# Side-chain swaps in a minibinder against a bacterial core-binding domain protein

Target, a bacterial core-binding (CB) domain-containing protein, possibly a single domain of it: MLLSDAAKSYEADKKIEGFSAQTLNAYRIQAKLLIDYFGNININKITTLQLKNYLAESSNSLKLSSLSHRIRFLRSLFGWLHEEDIIELNPASKTKKPRVGNGFRNSLLKEKSNI

Starting binder, 94 residues: MSERERREEFKREVEEALEKLGREVKKYAKEALEKGNEELYDKFVELHDNLDMIQASLEGYVFSPHYKEIKEDLEEELRSTKEKLEDAVRRLRQ

In silico complex, binder last:
């Protein structure tokens, strides 16, 4: 399965699952950027090391929140491909979990707590 | 002005809009929290995450061969986020 076909199938599945239009739109852009980097190759050729290199090369001068969103997309996409038995191994399973959403809530709570 | 310079200018415009919207979302999230309005607080937290998604989408825009499509998607994401913010603020002020 080519990366472009995987991205289309992923989007269709997540639309049925009820992902917001804004999340689907953002993930569509992230898929285009992923294809720009790898080319439209077979998804079973993508390794954990290659995903880490993509994130490292993309993350030069990036905000942590932007890197977190890319990790979130990659984990969601490849997690789904693995769950559907489209790939045997999940190459994104060892990428770092995003923490930025918790950071925003925590920053609001800290500012309210004046101790 | 070259096409590359136009893309850089658009990117800066979006970043400025995100900063302004980010300050507004933070302000109203604090107000919702102080009022104990948990539903609207969660809406403002969600809107902040949407702004972060837009920022992440910008980071390949200038050099992407898909820049025209990405620009259209970014404009729609900004429009949708602004509309949702305005709606949430109206509800907070009721």

The site is mostly helical. Binder helix 3 and the preceding loop lie along target Q22 to D36, where nonpolar A26, I29 and L33 sit among polar and charged residues. Binder helix 2 reaches this stretch as well as target K63 to R72, and joins helix 1 in covering target F104 to K112.

All structures and outcomes here are computed predictions, not laboratory measurements. Each candidate carries one swap and is compared with the template, the best design up to that point. Swap positions always refer to the binder.

## 1. I to T at position 70

This swap likely disfavors complex formation. In the template, I70 on binder helix 3 rests against target I29. Threonine is smaller and more polar, so it may cover that hydrophobic side chain poorly. The candidate cannot be placed reliably on the target, however, and its contacts are uncertain. Isoleucine stays.

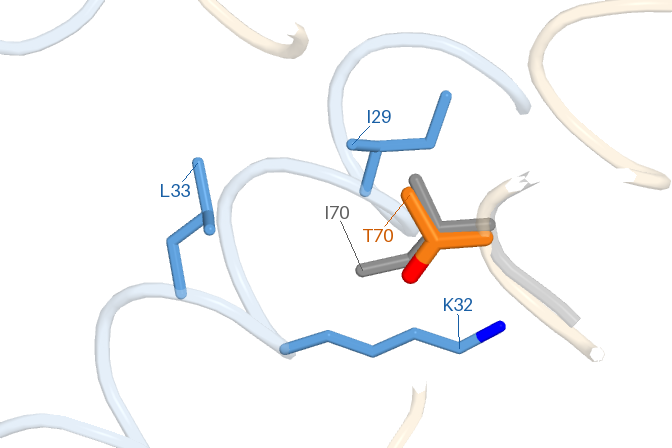
I to T at position 70, with the old side chain in gray, the new one in orange, and target I29, K32 and L33 in blue. Each close-up shows one of several predicted models, with close polar atoms joined by dashes; a bond that most other predictions lack is treated as absent in the text.

## 2. E to P at position 69

For this variant, predicted affinity stays level with the template. Binder E69, in helix 3, forms a salt bridge with target K32, which proline only grazes. Elsewhere, binder D52 and E59 gain hydrogen bonds to target S65 and S61, respectively. The salt bridge seems either dispensable or offset by such shifts, and the swap is not kept.

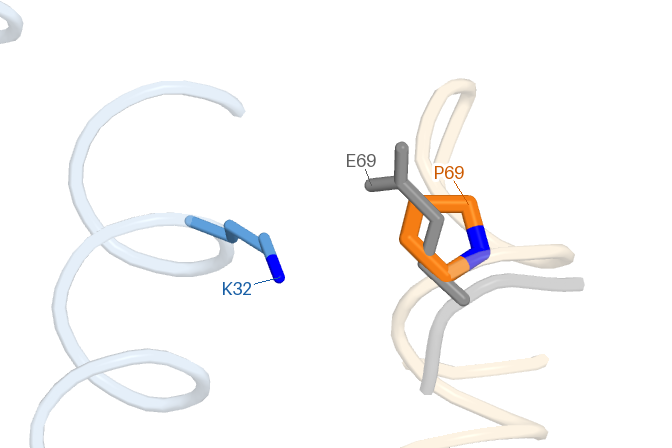
E to P at position 69, beside target K32.

## 3. E to M at position 77

Following this swap, predicted binding is greatly enhanced. Glutamate at this helix 3 position touches target N25 and hydrogen-bonds to it. Methionine lies across target Q22, N25 and A26 and makes a backbone hydrogen bond to Q22. Nearby, binder D73 leaves target N25 and gains a salt bridge with target R28.

A flexible, uncharged side chain plausibly suits the surface around target A26 better than a carboxylate, which is costly to remove from water. This candidate becomes the template.

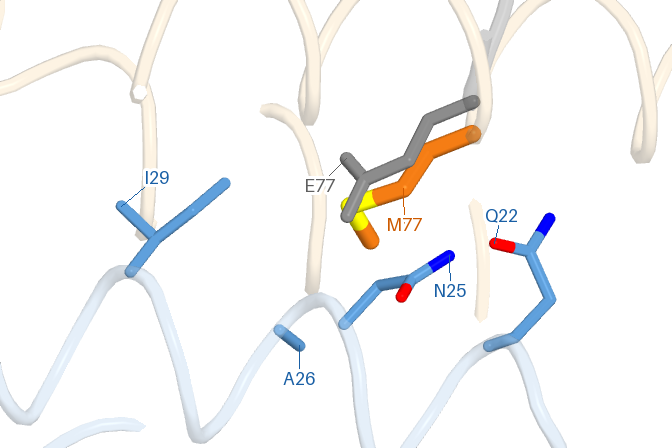
E to M at position 77, with target Q22, N25, A26 and I29.

## 4. D to L at position 73

Owing to this swap, the modelled complex strengthens. Aspartate, one helical turn from binder M77, forms salt bridges with target R28 and K32 and touches I29. Leucine gives up the charge pairing and sits against target N25, R28 and I29. Covering the isoleucine and the aliphatic stem of the arginine appears to be worth more than the salt bridges. L73 is carried forward.

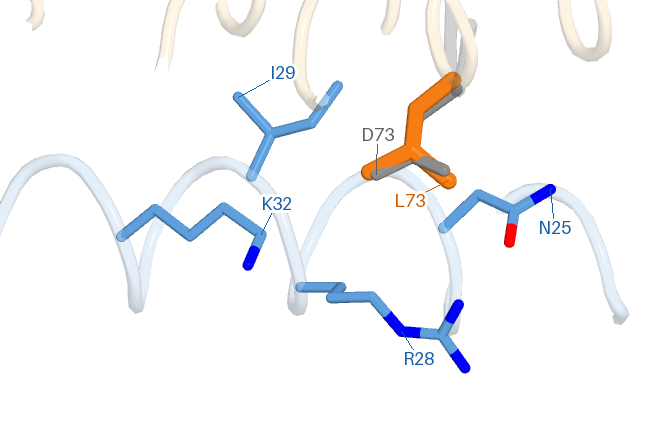
D to L at position 73, with target N25, R28, I29 and K32.

## 5. V to L at position 89

With this swap, the binder is expected to bind about as tightly as the template. The position lies late in helix 3, where neither residue makes lasting contact with the target, so the extra carbon presumably has nothing to engage. Valine stays.

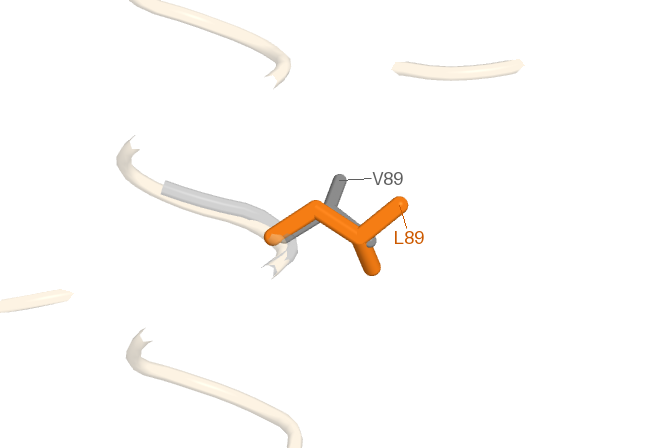
V to L at position 89, with no target residue near enough to draw.

## 6. P to K at position 65

Against the template, the lysine variant is predicted to be the stronger binder. Proline, in the loop before helix 3, leans on target D36, whereas lysine makes a backbone hydrogen bond to it. Binder I70 also gains contact with target K32 and L33, and binder A56 a backbone hydrogen bond to target R70.

Proline has no backbone NH to donate, so its removal may matter more than the added charge, although no other residue is tried here to separate the two. K65 joins the template.

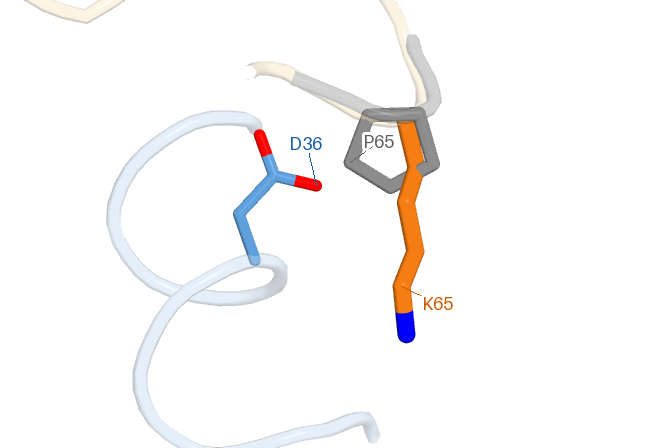
P to K at position 65, beside target D36.

## 7. S to H at position 80

This swap likely leaves complex formation unaffected. Serine in helix 3 scarcely reaches target Q22, while the larger histidine rests on it. Binder A56 loses its backbone hydrogen bond to target R70. More contact with the polar glutamine seems to bring no net benefit, and serine is retained.

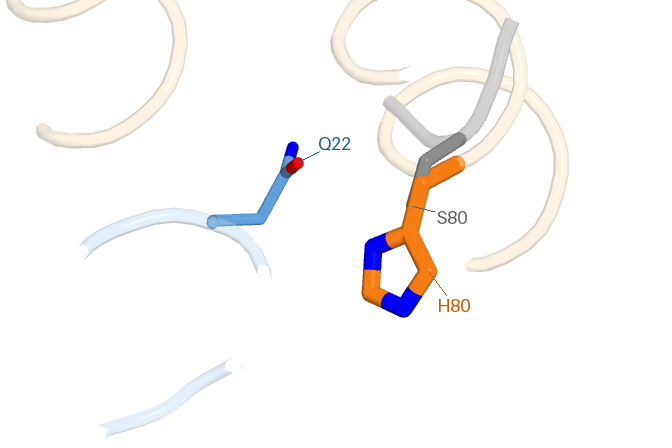
S to H at position 80, beside target Q22.

## 8. D to I at position 52

For this variant, computed affinity stays level. Aspartate in helix 2 only brushes target S65, S66 and H69, and isoleucine settles against S65. A small polar serine probably offers a hydrophobic side chain little to bury. The template is unchanged.

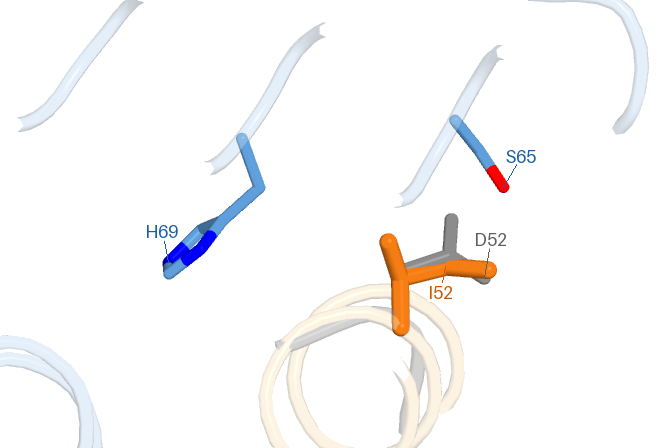
D to I at position 52, with target S65 and H69.

## 9. T to N at position 81

Following this swap, predicted binding is essentially unaltered. Both residues hydrogen-bond from helix 3 to target Q22, which may explain the tolerance. Binder M77 loses its contacts with target Q22 and binder M53 its contact with target T23, while binder Y41 gains one with target R105. Threonine stays.

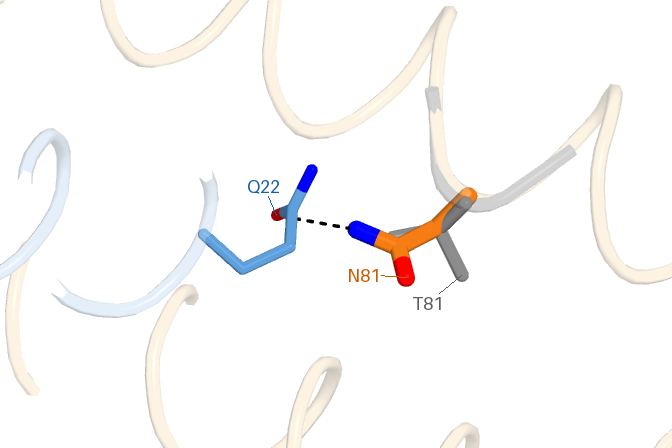
T to N at position 81, beside target Q22.

## 10. L to Q at position 73

Owing to this swap, the complex is predicted to weaken. Glutamine still touches target R28 and I29 and adds a hydrogen bond to K32, but loses N25. Binder I70 also parts from target L33, and binder A56 loses its bond to target R70. As with aspartate, a polar link to the lysine appears a poor substitute for nonpolar packing. Leucine is retained.

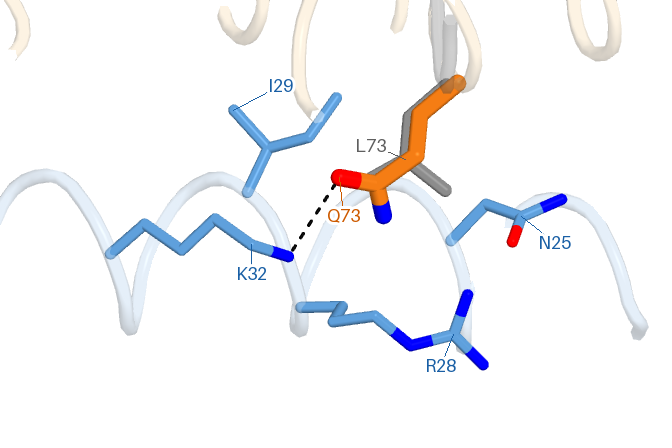
L to Q at position 73, with target N25, R28, I29 and K32.

## 11. S to A at position 57

With this swap, the binder is expected to hold the target about as tightly as before. Serine and alanine both sit against target I29 from helix 2, suggesting that the hydroxyl matters little. Backbone hydrogen bonds from binder A56 to target Q30 and from binder E59 to target R70 disappear without evident cost. The swap is not kept.

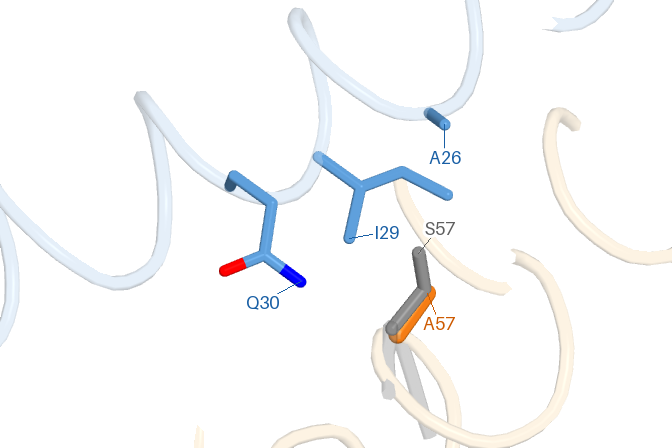
S to A at position 57, with target A26, I29 and Q30.

## 12. Q to F at position 55

The phenylalanine variant and the template are predicted to be equivalent. Glutamine in helix 2 skims target K63 and S66. The ring lies against target K63, which also gains a salt bridge with binder D52. These additions yield no clear advantage, perhaps because a flexible loop lysine is a poor packing surface. Glutamine stays.

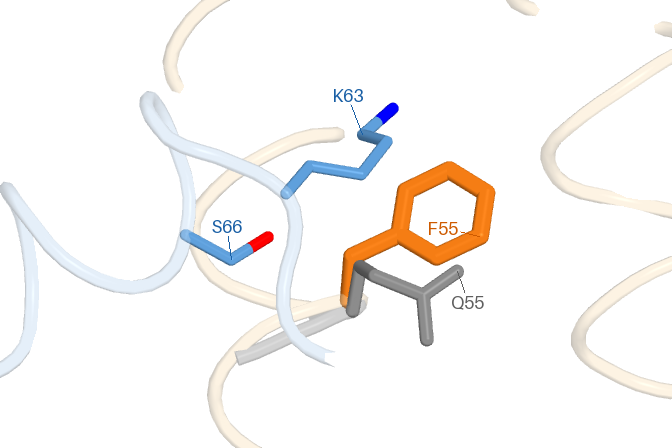
Q to F at position 55, with target K63 and S66.

## 13. M to F at position 53

This swap likely disfavors complex formation. Methionine extends from helix 2 to two target helices, meeting Q22, T23 and A26 on one and H69 on the other. Phenylalanine keeps target A26 and H69 and adds R72, but loses Q22 and T23. Both residues are hydrophobic, so shape is the probable cause: a rigid ring may not follow the space that methionine threads. Methionine is retained.

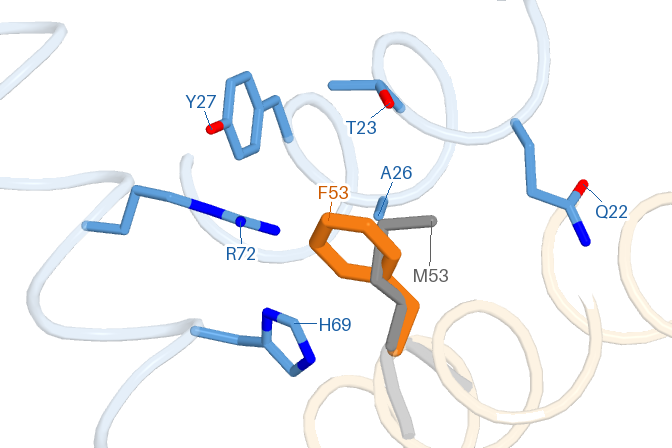
M to F at position 53, with target Q22, T23, A26, Y27, H69 and R72.

## 14. S to R at position 64

For this variant, predicted affinity falls sharply. Serine in the binder loop hydrogen-bonds to target D36. Arginine might seem a natural partner for that aspartate, yet it finds no stable contact with the target. The backbone bonds from binder K65 to target D36 and from binder A56 to target Q30 are lost too.

The long side chain probably cannot fit where serine does and displaces the loop. New contacts by binder E59 and Y61 do not compensate, and serine stays.

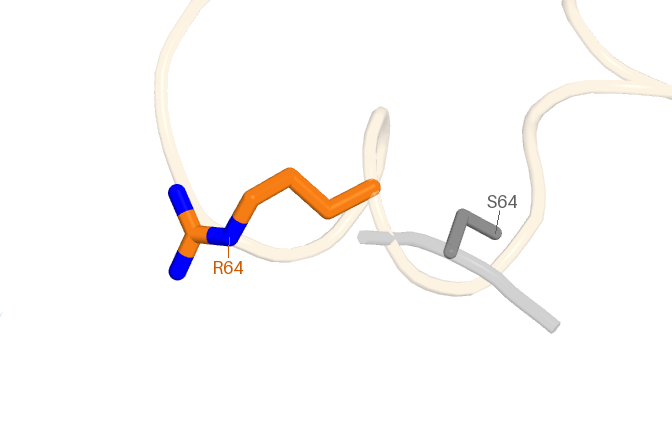
S to R at position 64, with the old binder overlaid on the new pose and no target residue near enough to draw.

## 15. S to G at position 57

Following this swap, predicted binding is enhanced. Serine presses on target I29, whereas glycine only lightly meets I29, Q30 and L33, so the contacts alone do not explain the gain. Since alanine makes no difference, one possibility is that even a beta carbon crowds the approach of the two helices. G57 enters the template.

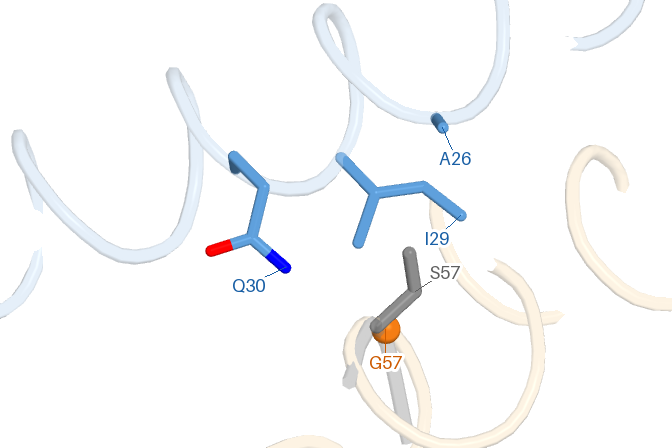
S to G at position 57, with target A26, I29 and Q30.

## 16. S to R at position 64, on the G57 template

Owing to this swap, the modelled complex again weakens greatly. Arginine forfeits serine's hydrogen bond to target D36 and has no lasting partner. Binder K65 still touches that aspartate but loses its backbone bond to it, and binder A56 and E59 lose theirs to target Q30 and R70. The same result on two templates supports a need for a small hydrogen-bonding residue here. The swap is discarded.

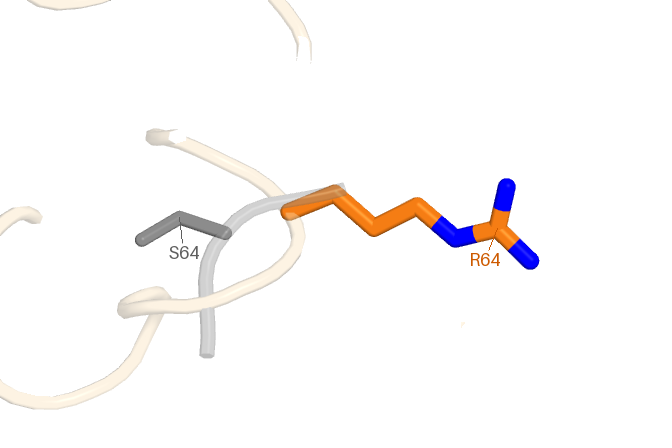
S to R at position 64 on the G57 template, with the old binder overlaid on the new pose and no target residue within drawing range.

## The final design and what the target favors

Candidate 15 is the best overall and is predicted to bind far better than the start. It combines E to M at position 77, D to L at position 73, P to K at position 65 and S to G at position 57.

Final binder: MSERERREEFKREVEEALEKLGREVKKYAKEALEKGNEELYDKFVELHDNLDMIQAGLEGYVFSKHYKEIKELLEEMLRSTKEKLEDAVRRLRQ

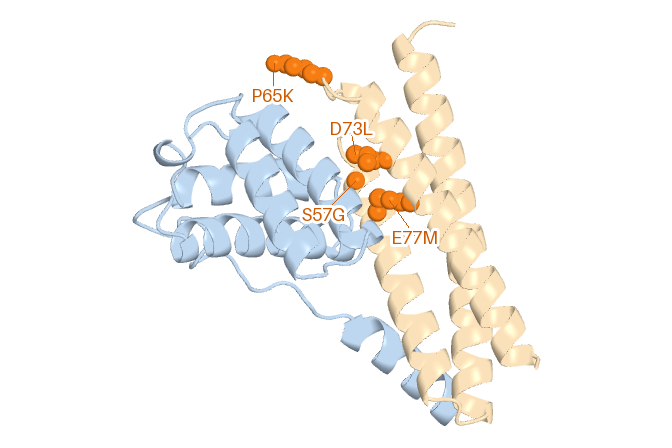
The whole final complex, with the target in pale blue, the binder in pale orange and side chains that differ from the start as orange spheres.

The predictions favor a nonpolar stripe on binder helix 3, made of I70, L73 and M77, along the target helix bearing A26 and I29. The polar or charged alternatives at these positions all fare worse, even when they form salt bridges or hydrogen bonds. On binder helix 2, flexible methionine is preferred to phenylalanine at position 53, and glycine to serine or alanine at position 57.

At target D36, the favored binder loop has serine at position 64 and lysine at position 65, the latter bonding through its backbone. Arginine at 64 and proline at 65 are best avoided. The swaps tried at positions 52, 55, 69, 80, 81 and 89 make little predicted difference, and the binder residues facing target F104 to K112 remain untested.